Side-chain swaps in a helical minibinder against a DUF4252 domain-containing protein

A lysine projects from one strand of the DUF4252 domain-containing protein from Bacteroidia, placing a positive charge in a site that also includes aliphatic and aromatic side chains. This protein was the target for a 74-residue minibinder, modelled with its second helix lying across the site and its first helix contacting one edge.

Target sequence: MKFQNIKIKLLLFAVLVSTCTSVHAQINWIKTKSKKSKISFELPEKPNIRNQELNSIKSEIFSHRDAANIFGIVASDFSAIDVDFNHSDPSEYYEQMKEGSLLSSDAILISEQSVVYKKLLGKEIVYTMMLGKHEYTYFKRFFFKDQFIYQFTIGGPTRMKQVLLDKKMLFFNSIQFE

Starting binder sequence: SEERRERREKVEAAIEAMRERRKELKELIEERRDNEDDPDDDEDLEEMIEMKILIEDDEAAIERLVAMVKEKSE

Co-folded model of the target and the binder:
Amino acid sequence: MKFQNIKIKLLLFAVLVSTCTSVHAQINWIKTKSKKSKISFELPEKPNIRNQELNSIKSEIFSHRDAANIFGIVASDFSAIDVDFNHSDPSEYYEQMKEGSLLSSDAILISEQSVVYKKLLGKEIVYTMMLGKHEYTYFKRFFFKDQFIYQFTIGGPTRMKQVLLDKKMLFFNSIQFE
Amino acid sequence: SEERRERREKVEAAIEAMRERRKELKELIEERRDNEDDPDDDEDLEEMIEMKILIEDDEAAIERLVAMVKEKSE
């Protein structure tokens, strides 16, 4: 009699463990941490990472693409330029970055707004563009902290906007500044 | 000053060149989709061009910011 109860408990435990691991695998995003750029964030998989220098600005670029969405993170170190970001109004900087991001003649600005995230004042823009026959939507956020300017982008097909919005929430809420 | 004018002109020219390049890439996508029978190849090409366009937009944002920051510090 006790051996039957033990077998049933072991079976129930195995089912619970199998169920937990299956659910975990469906939502298990990977954390990336950069000491150089003083940020961390989560992506569905490890990003591709490259370094770039443009106009004496050194940038670390992280990207990931899956079947539905693209993720981009750019951290740019402005220490080579003598600017006091801590005593500047960031709105002018965000306006210039918005205009630069919309350089494609096919890009359509849908919305722009200030955002406050973990006590940082940033800006979010939403824009669309046509790629072939399909419309794509992009969410981009700008932040600056100390000598760094950050750009975070997630995009995907407009007709799959709910998938995009779900991933946007996971991605943007995973961002941590050091 | 003449130095500030030259920097602004260089940034504007770079931005315009990026716009032209984006137009060429989008036209290439449209040409390939019109001529291709294999939808998997079209999806891979769109993914590559989407990545390239995203990278170029981020670079243009940095270039405009750099130009404004240098103009204010002078």

All structures and binding outcomes described here were computed, and none was measured. Each design was made from, and compared with, the parent sequence, meaning the best sequence found up to that point.

1. The first design carried lysine in place of Arg64 on the binder's second helix. The arginine had lain against target Gln96, Glu99 and Gly100, forming a hydrogen bond to Gln96 and a salt bridge with Glu99. With this swap, predicted binding went up. Lys64 kept the salt bridge and the packing against Gln96 but gave up the hydrogen bond, and binder Val69 lost contact with target Tyr93. The contacts did not explain the gain, although they suggested that a slimmer cation sufficed beside this target helix. The swap was carried forward.

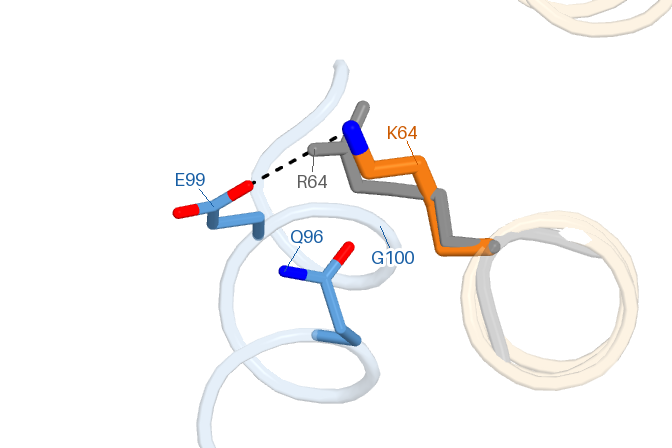
Lysine in place of Arg64 beside target Gln96, Glu99 and Gly100, with the old side chain in gray, the new one in orange and target residues in blue. Throughout, dashed lines are the polar contacts of just the one model drawn; only those that persist from model to model count as bonds in the text.

2. This design combined valine in place of Arg22, on the first helix, with phenylalanine in place of Met51, on the second. Arg22 had rested against target Ser104, and Met51 against target Ser63 and Ile70. When binding was modelled, the result was a gain over the parent sequence. Val22 met target Ser105, while Phe51 covered Ser63, His64, Arg65 and Ile70 on the target's strands. Binder Arg19 gained a salt bridge with target Asp106, though contacts with target His134 and Tyr136 were lost. A flat ring may have suited the strand surface, but neither swap was tested alone. Both were retained.

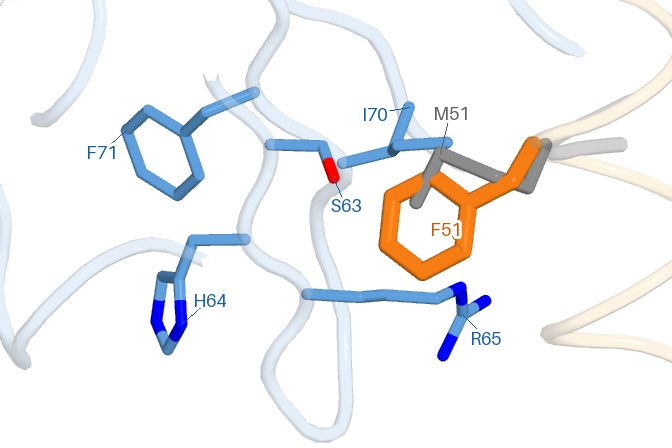
Phenylalanine in place of Met51, with target Ser63, His64, Arg65, Ile70 and Phe71.

3. Leucine in place of Ile29, on the first helix, was paired with isoleucine in place of Ala60, on the second. Ile29 had contacted target Leu131, and Ala60 had sat against target Gly100. Grafting the pair onto the parent sequence greatly loosened its predicted grip. Leu29 still reached Leu131, but Ile60 only grazed target Gly100 and Ser104, and the salt bridge from binder Arg19 to target Asp106 disappeared. Glycine lets a neighbouring helix approach closely, so a branched side chain may have disturbed the fit, although this design could not separate the two swaps. Neither was kept.

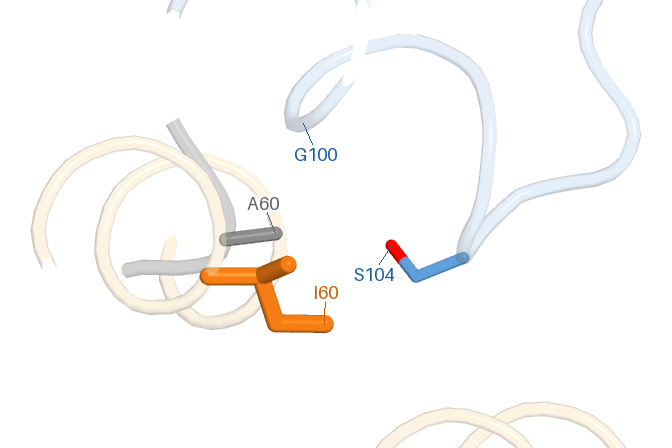
Isoleucine in place of Ala60, with target Gly100 and Ser104.

4. Glutamate was introduced in place of Arg33, a first-helix residue that had only brushed target Leu131, Gly132, His134 and Tyr136. Considered against the parent sequence, the swap improved computed binding. Glu33 settled against the target loop at Gly132 and Lys133 and formed a hydrogen bond to the Lys133 backbone, while binder Glu50 lost contact with Leu131. A carboxylate can accept a backbone hydrogen bond, and it was probably a better neighbour for the target's lysine than another positive charge had been. The swap joined the parent sequence.

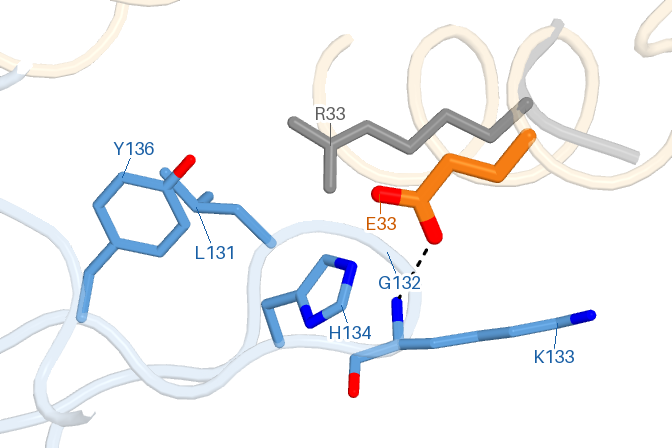
Glutamate in place of Arg33, with target Leu131, Gly132, Lys133, His134 and Tyr136.

5. The next design had methionine in place of Leu65, which had projected from the second helix into a hydrophobic pocket formed by target Phe78, Tyr93, Met97 and Ile149. The swap was predicted to leave the binder holding the target far less tightly. Met65 kept these neighbours and also reached target Phe85 and Phe144, so lost contacts did not account for the result. Branched leucine may have matched the pocket's shape better, and flexible methionine generally costs more to hold in one conformation. Leu65 was retained.

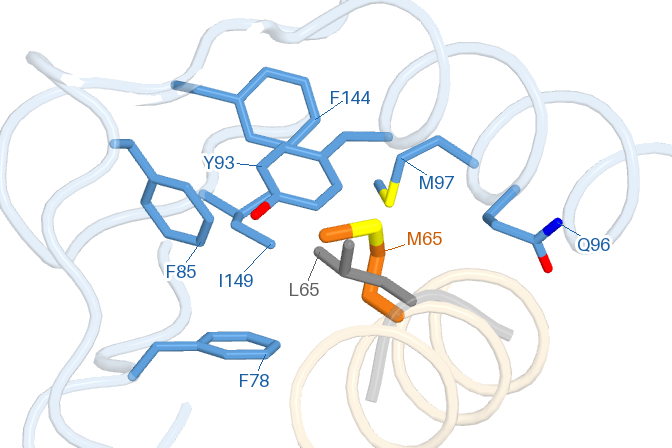
Methionine in place of Leu65, among target residues including Phe78, Phe85, Tyr93, Met97, Phe144 and Ile149.

6. Lysine was tested in place of Glu33, which had lain against target Gly132 and Lys133 and bonded to the backbone of the latter. Predicted binding went down. Lys33 still touched Gly132 but lost both the packing and the hydrogen bond at Lys133. Like the original arginine, it offered no hydrogen-bond acceptor and brought a positive charge near a target lysine, which was the likely reason. The parent sequence kept Glu33.

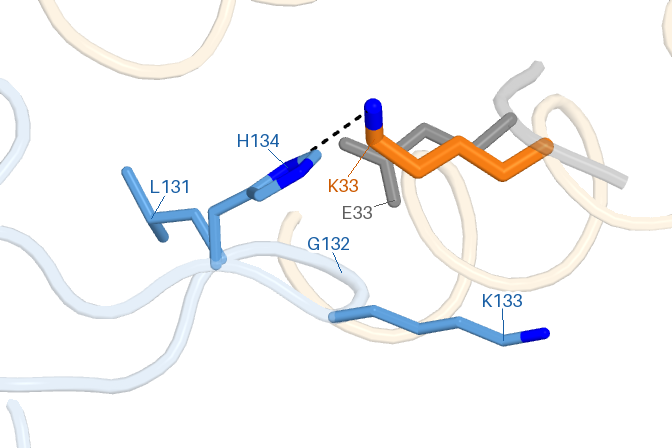
Lysine in place of Glu33, with target Leu131, Gly132, Lys133 and His134.

7. This design placed lysine in the position of Asp58 on the second helix. The aspartate had formed a salt bridge with the target's strand lysine, Lys140, and had contacted target Val74 and Gln151, with a backbone hydrogen bond to the latter. When binding was computed, the result was a large loss relative to the parent sequence. Lys58 preserved the Val74 and Gln151 contacts but no longer engaged Lys140, and binder Phe51 lost target His64 and Arg65. A long cation here probably repelled Lys140 and left it without a polar partner. The swap was discarded.

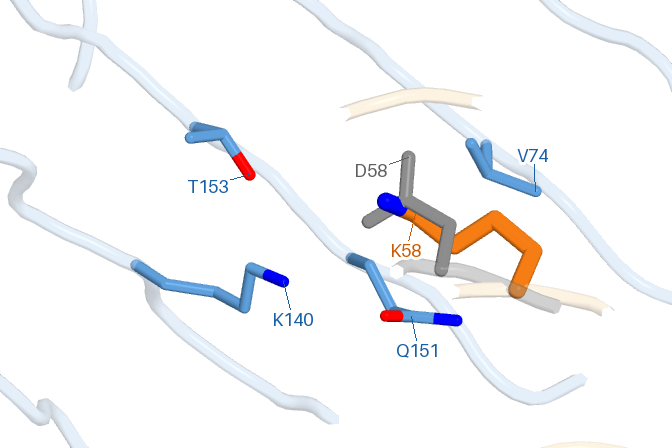
Lysine in place of Asp58, with target Val74, Lys140, Gln151 and Thr153.

8. Tyrosine was used in place of Met68, which had rested on Glu92, Tyr93 and Gln96 of a target helix. Adding this swap to the parent sequence left its modelled grip about the same. Tyr68 lay against the same residues, and binder Val69 regained contact with Tyr93. This patch appeared to accept either a flexible chain or an aromatic ring. Met68 remained.

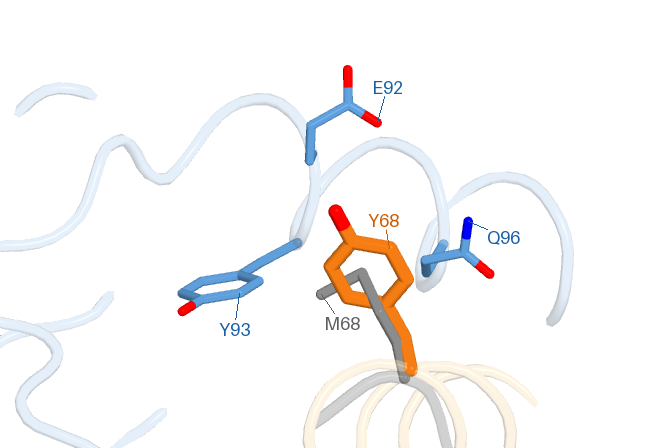
Tyrosine in place of Met68, with target Glu92, Tyr93 and Gln96.

9. Asparagine was introduced in place of Ile55, a second-helix residue that had made only glancing contact with target Arg50 and Gln52. Set beside the parent sequence, the swap left predicted binding essentially alone. Asn55 formed a hydrogen bond to Arg50. On the first helix, binder Arg19 lost its bond to the backbone of target Leu103, and binder Lys26 took over its salt bridge with target Asp106. These changes may have cancelled, or the new hydrogen bond may have been worth little more than one to water. The swap was not adopted.

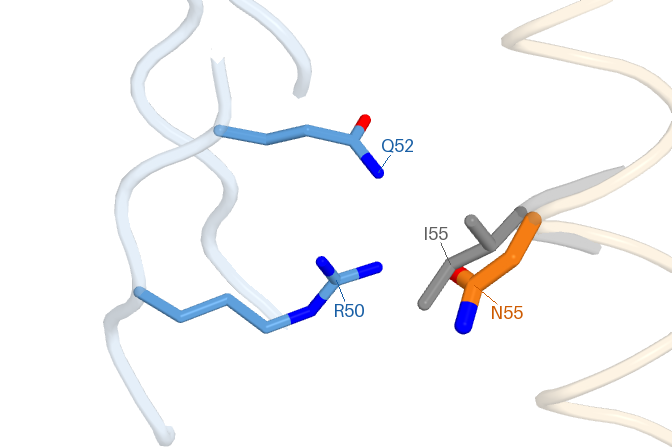
Asparagine in place of Ile55, with target Arg50 and Gln52.

10. This design had asparagine in place of Asp58, the salt-bridge partner of target Lys140 and a neighbour of target Val74 and Gln151. The resulting binder was expected to hold the target about as tightly as before. Asn58 formed a hydrogen bond to Lys140 and kept the other contacts, while binder Asp57 gained a bond to the backbone of target Ser105. Together with design 7, this suggested that a short side chain able to accept a hydrogen bond from Lys140 was sufficient, even without a negative charge. Asp58 stayed in the parent sequence.

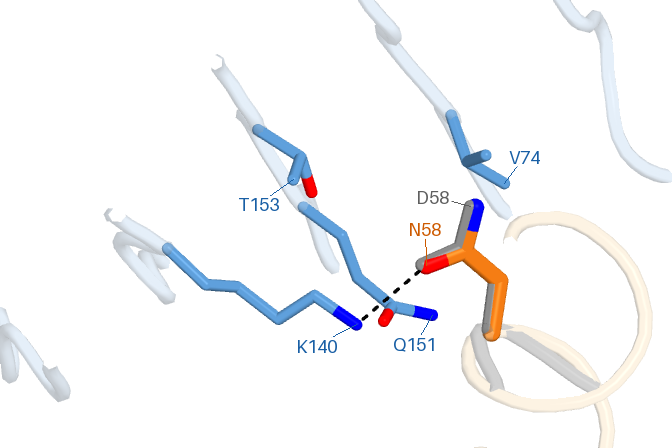
Asparagine in place of Asp58, with target Val74, Lys140, Gln151 and Thr153.

11. Lysine was tested in place of Glu59, which had formed a hydrogen bond to target Gln52 and touched target Leu54. Computed binding stayed roughly where it was. Lys59 preserved these interactions and also lay against Gln52. A glutamine amide can both donate and accept hydrogen bonds, which may explain why charge reversal was tolerated here but not at the adjacent binder position 58. The swap was not carried forward.

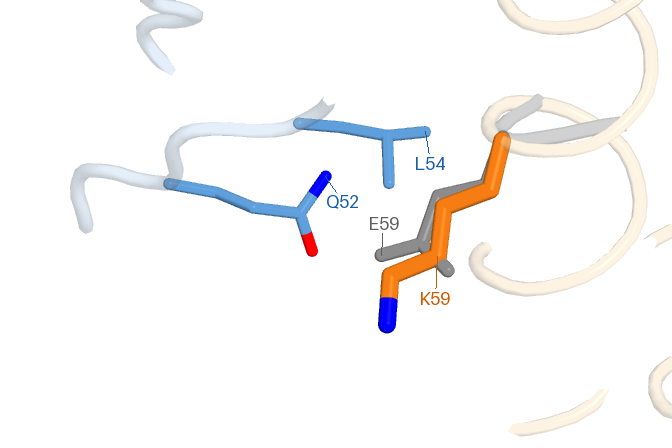
Lysine in place of Glu59, with target Gln52 and Leu54.

12. Aspartate was used in place of Glu30, a first-helix residue that had scarcely reached target Gly132. When binding was modelled, the result was approximate parity with the parent sequence. Asp30 made a hydrogen bond to the Gly132 backbone, with no changes elsewhere. As in design 9, an added polar contact brought no clear benefit, perhaps because it only repaid the cost of displacing water. Glu30 was kept.

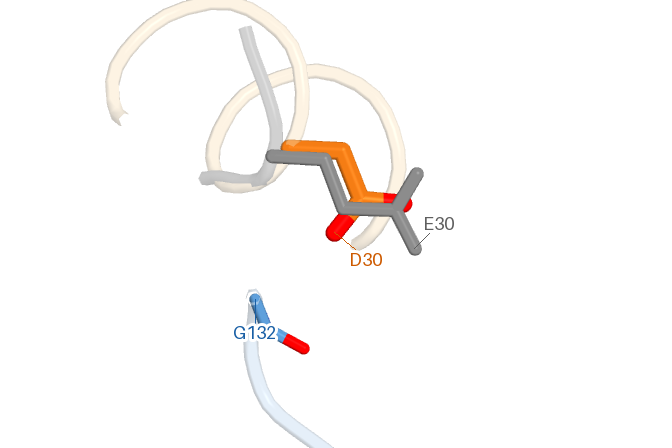
Aspartate in place of Glu30, with target Gly132.

13. This design combined leucine in place of Ala60 with tyrosine in place of Met68. Ala60 had sat against target Gly100, and Met68 against target Glu92, Tyr93 and Gln96. Grafting both onto the parent sequence loosened its predicted grip. Leu60 contacted target Gly100, Leu103 and Ser104, and Tyr68 added a hydrogen bond to Glu92. However, binder Asp57 lost its hydrogen bond to target Ser105, and binder Val66 lost contact with target Ile81. Because Tyr68 alone had been neutral, extra bulk at position 60 was the likelier cause. Neither swap was retained.

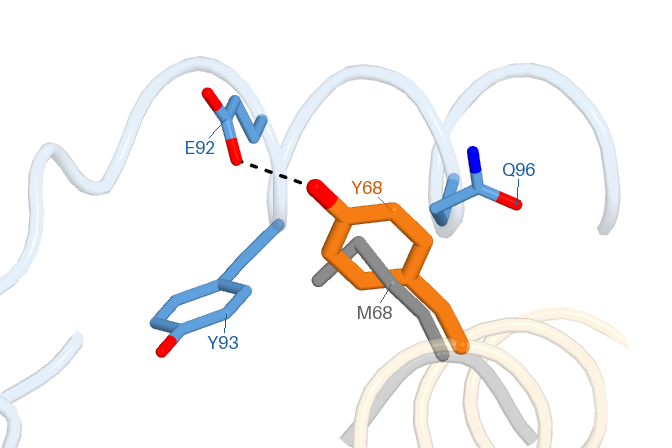
Tyrosine in place of Met68, beside target Glu92, Tyr93 and Gln96.

14. Threonine was introduced in place of Ala60, whose methyl group had faced target Gly100. Considered on its own, this swap worsened computed binding. Thr60 touched target Ser104 as well as Gly100, and binder Asp57 gained a hydrogen bond to target Tyr127, so the contacts alone did not show the cost. Every design with a larger residue at position 60 had fared worse, suggesting that the close approach to Gly100 left room for little more than alanine. Ala60 remained.

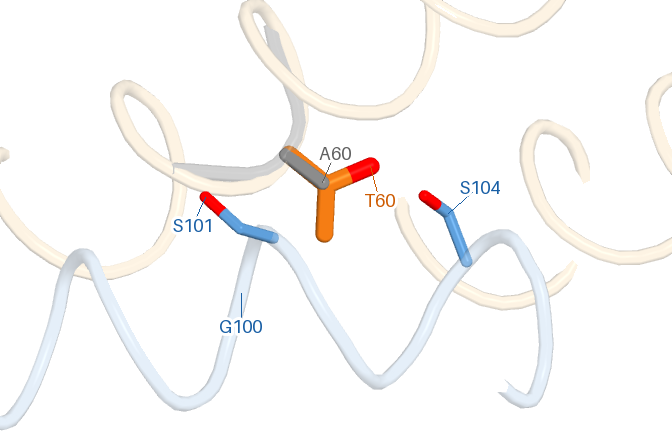
Threonine in place of Ala60, with target Gly100, Ser101 and Ser104.

15. Asparagine was tested in place of Glu33, which had engaged target Gly132 and Lys133, including the Lys133 backbone. The swap was predicted to leave the binder holding the target less tightly. Asn33 only skimmed these residues and made no backbone hydrogen bond, although binder Ile29 gained contact with Gly132. Removing the positive charge was therefore apparently not enough, and glutamate's reach, its negative charge or both probably set it apart from arginine, lysine and asparagine. Glu33 was retained.

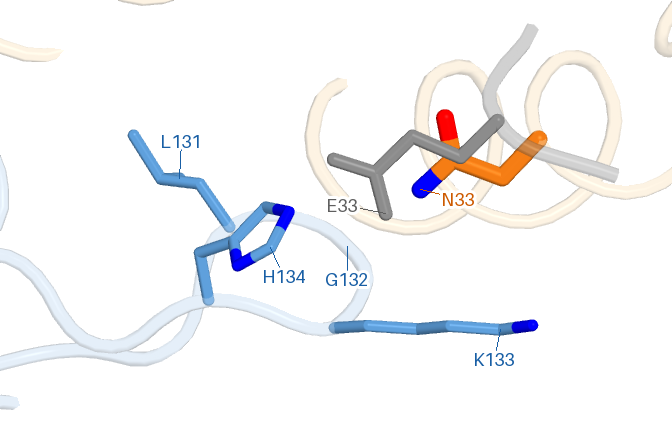
Asparagine in place of Glu33, with target Leu131, Gly132, Lys133 and His134.

The best sequence overall was design 4, with valine in place of Arg22, glutamate in place of Arg33, phenylalanine in place of Met51 and lysine in place of Arg64. Its predicted binding was far better than that of the starting binder, and its interface was modelled with confidence.

Final binder sequence: SEERRERREKVEAAIEAMRERVKELKELIEEREDNEDDPDDDEDLEEMIEFKILIEDDEAAIEKLVAMVKEKSE

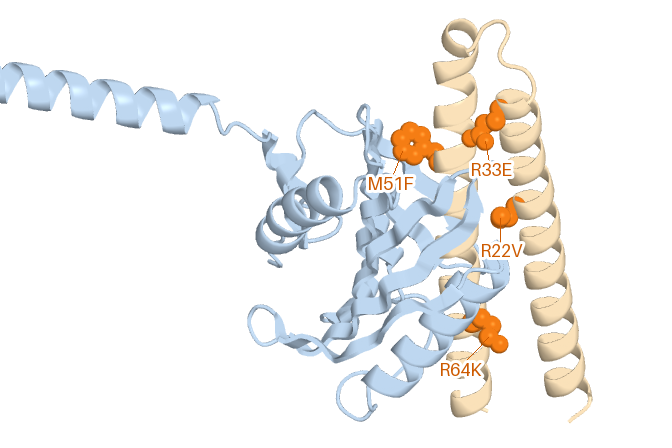
The final complex, with the target in pale blue, the binder in pale orange and the side chains that differ from the start as orange spheres.

For this target, the predictions favoured a second helix that carried most of the interface with closely fitted side chains. They preferred leucine over methionine at binder position 65, in the pocket of target Phe78, Tyr93, Met97 and Ile149, along with alanine at 60 against target Gly100 and aspartate or asparagine at 58 facing target Lys140. Lysine was favoured at 64 beside target Glu99, as was glutamate at first-helix position 33 beside target Lys133. Phenylalanine at 51 and valine at 22 were supported only as a pair, while binder positions 30, 55, 59 and 68 tolerated the alternatives tried. The predictions argued against added bulk at 60, a positive charge at 33 or 58, and a shorter neutral side chain at 33, and they did not reliably reward a swap merely for touching more of the target.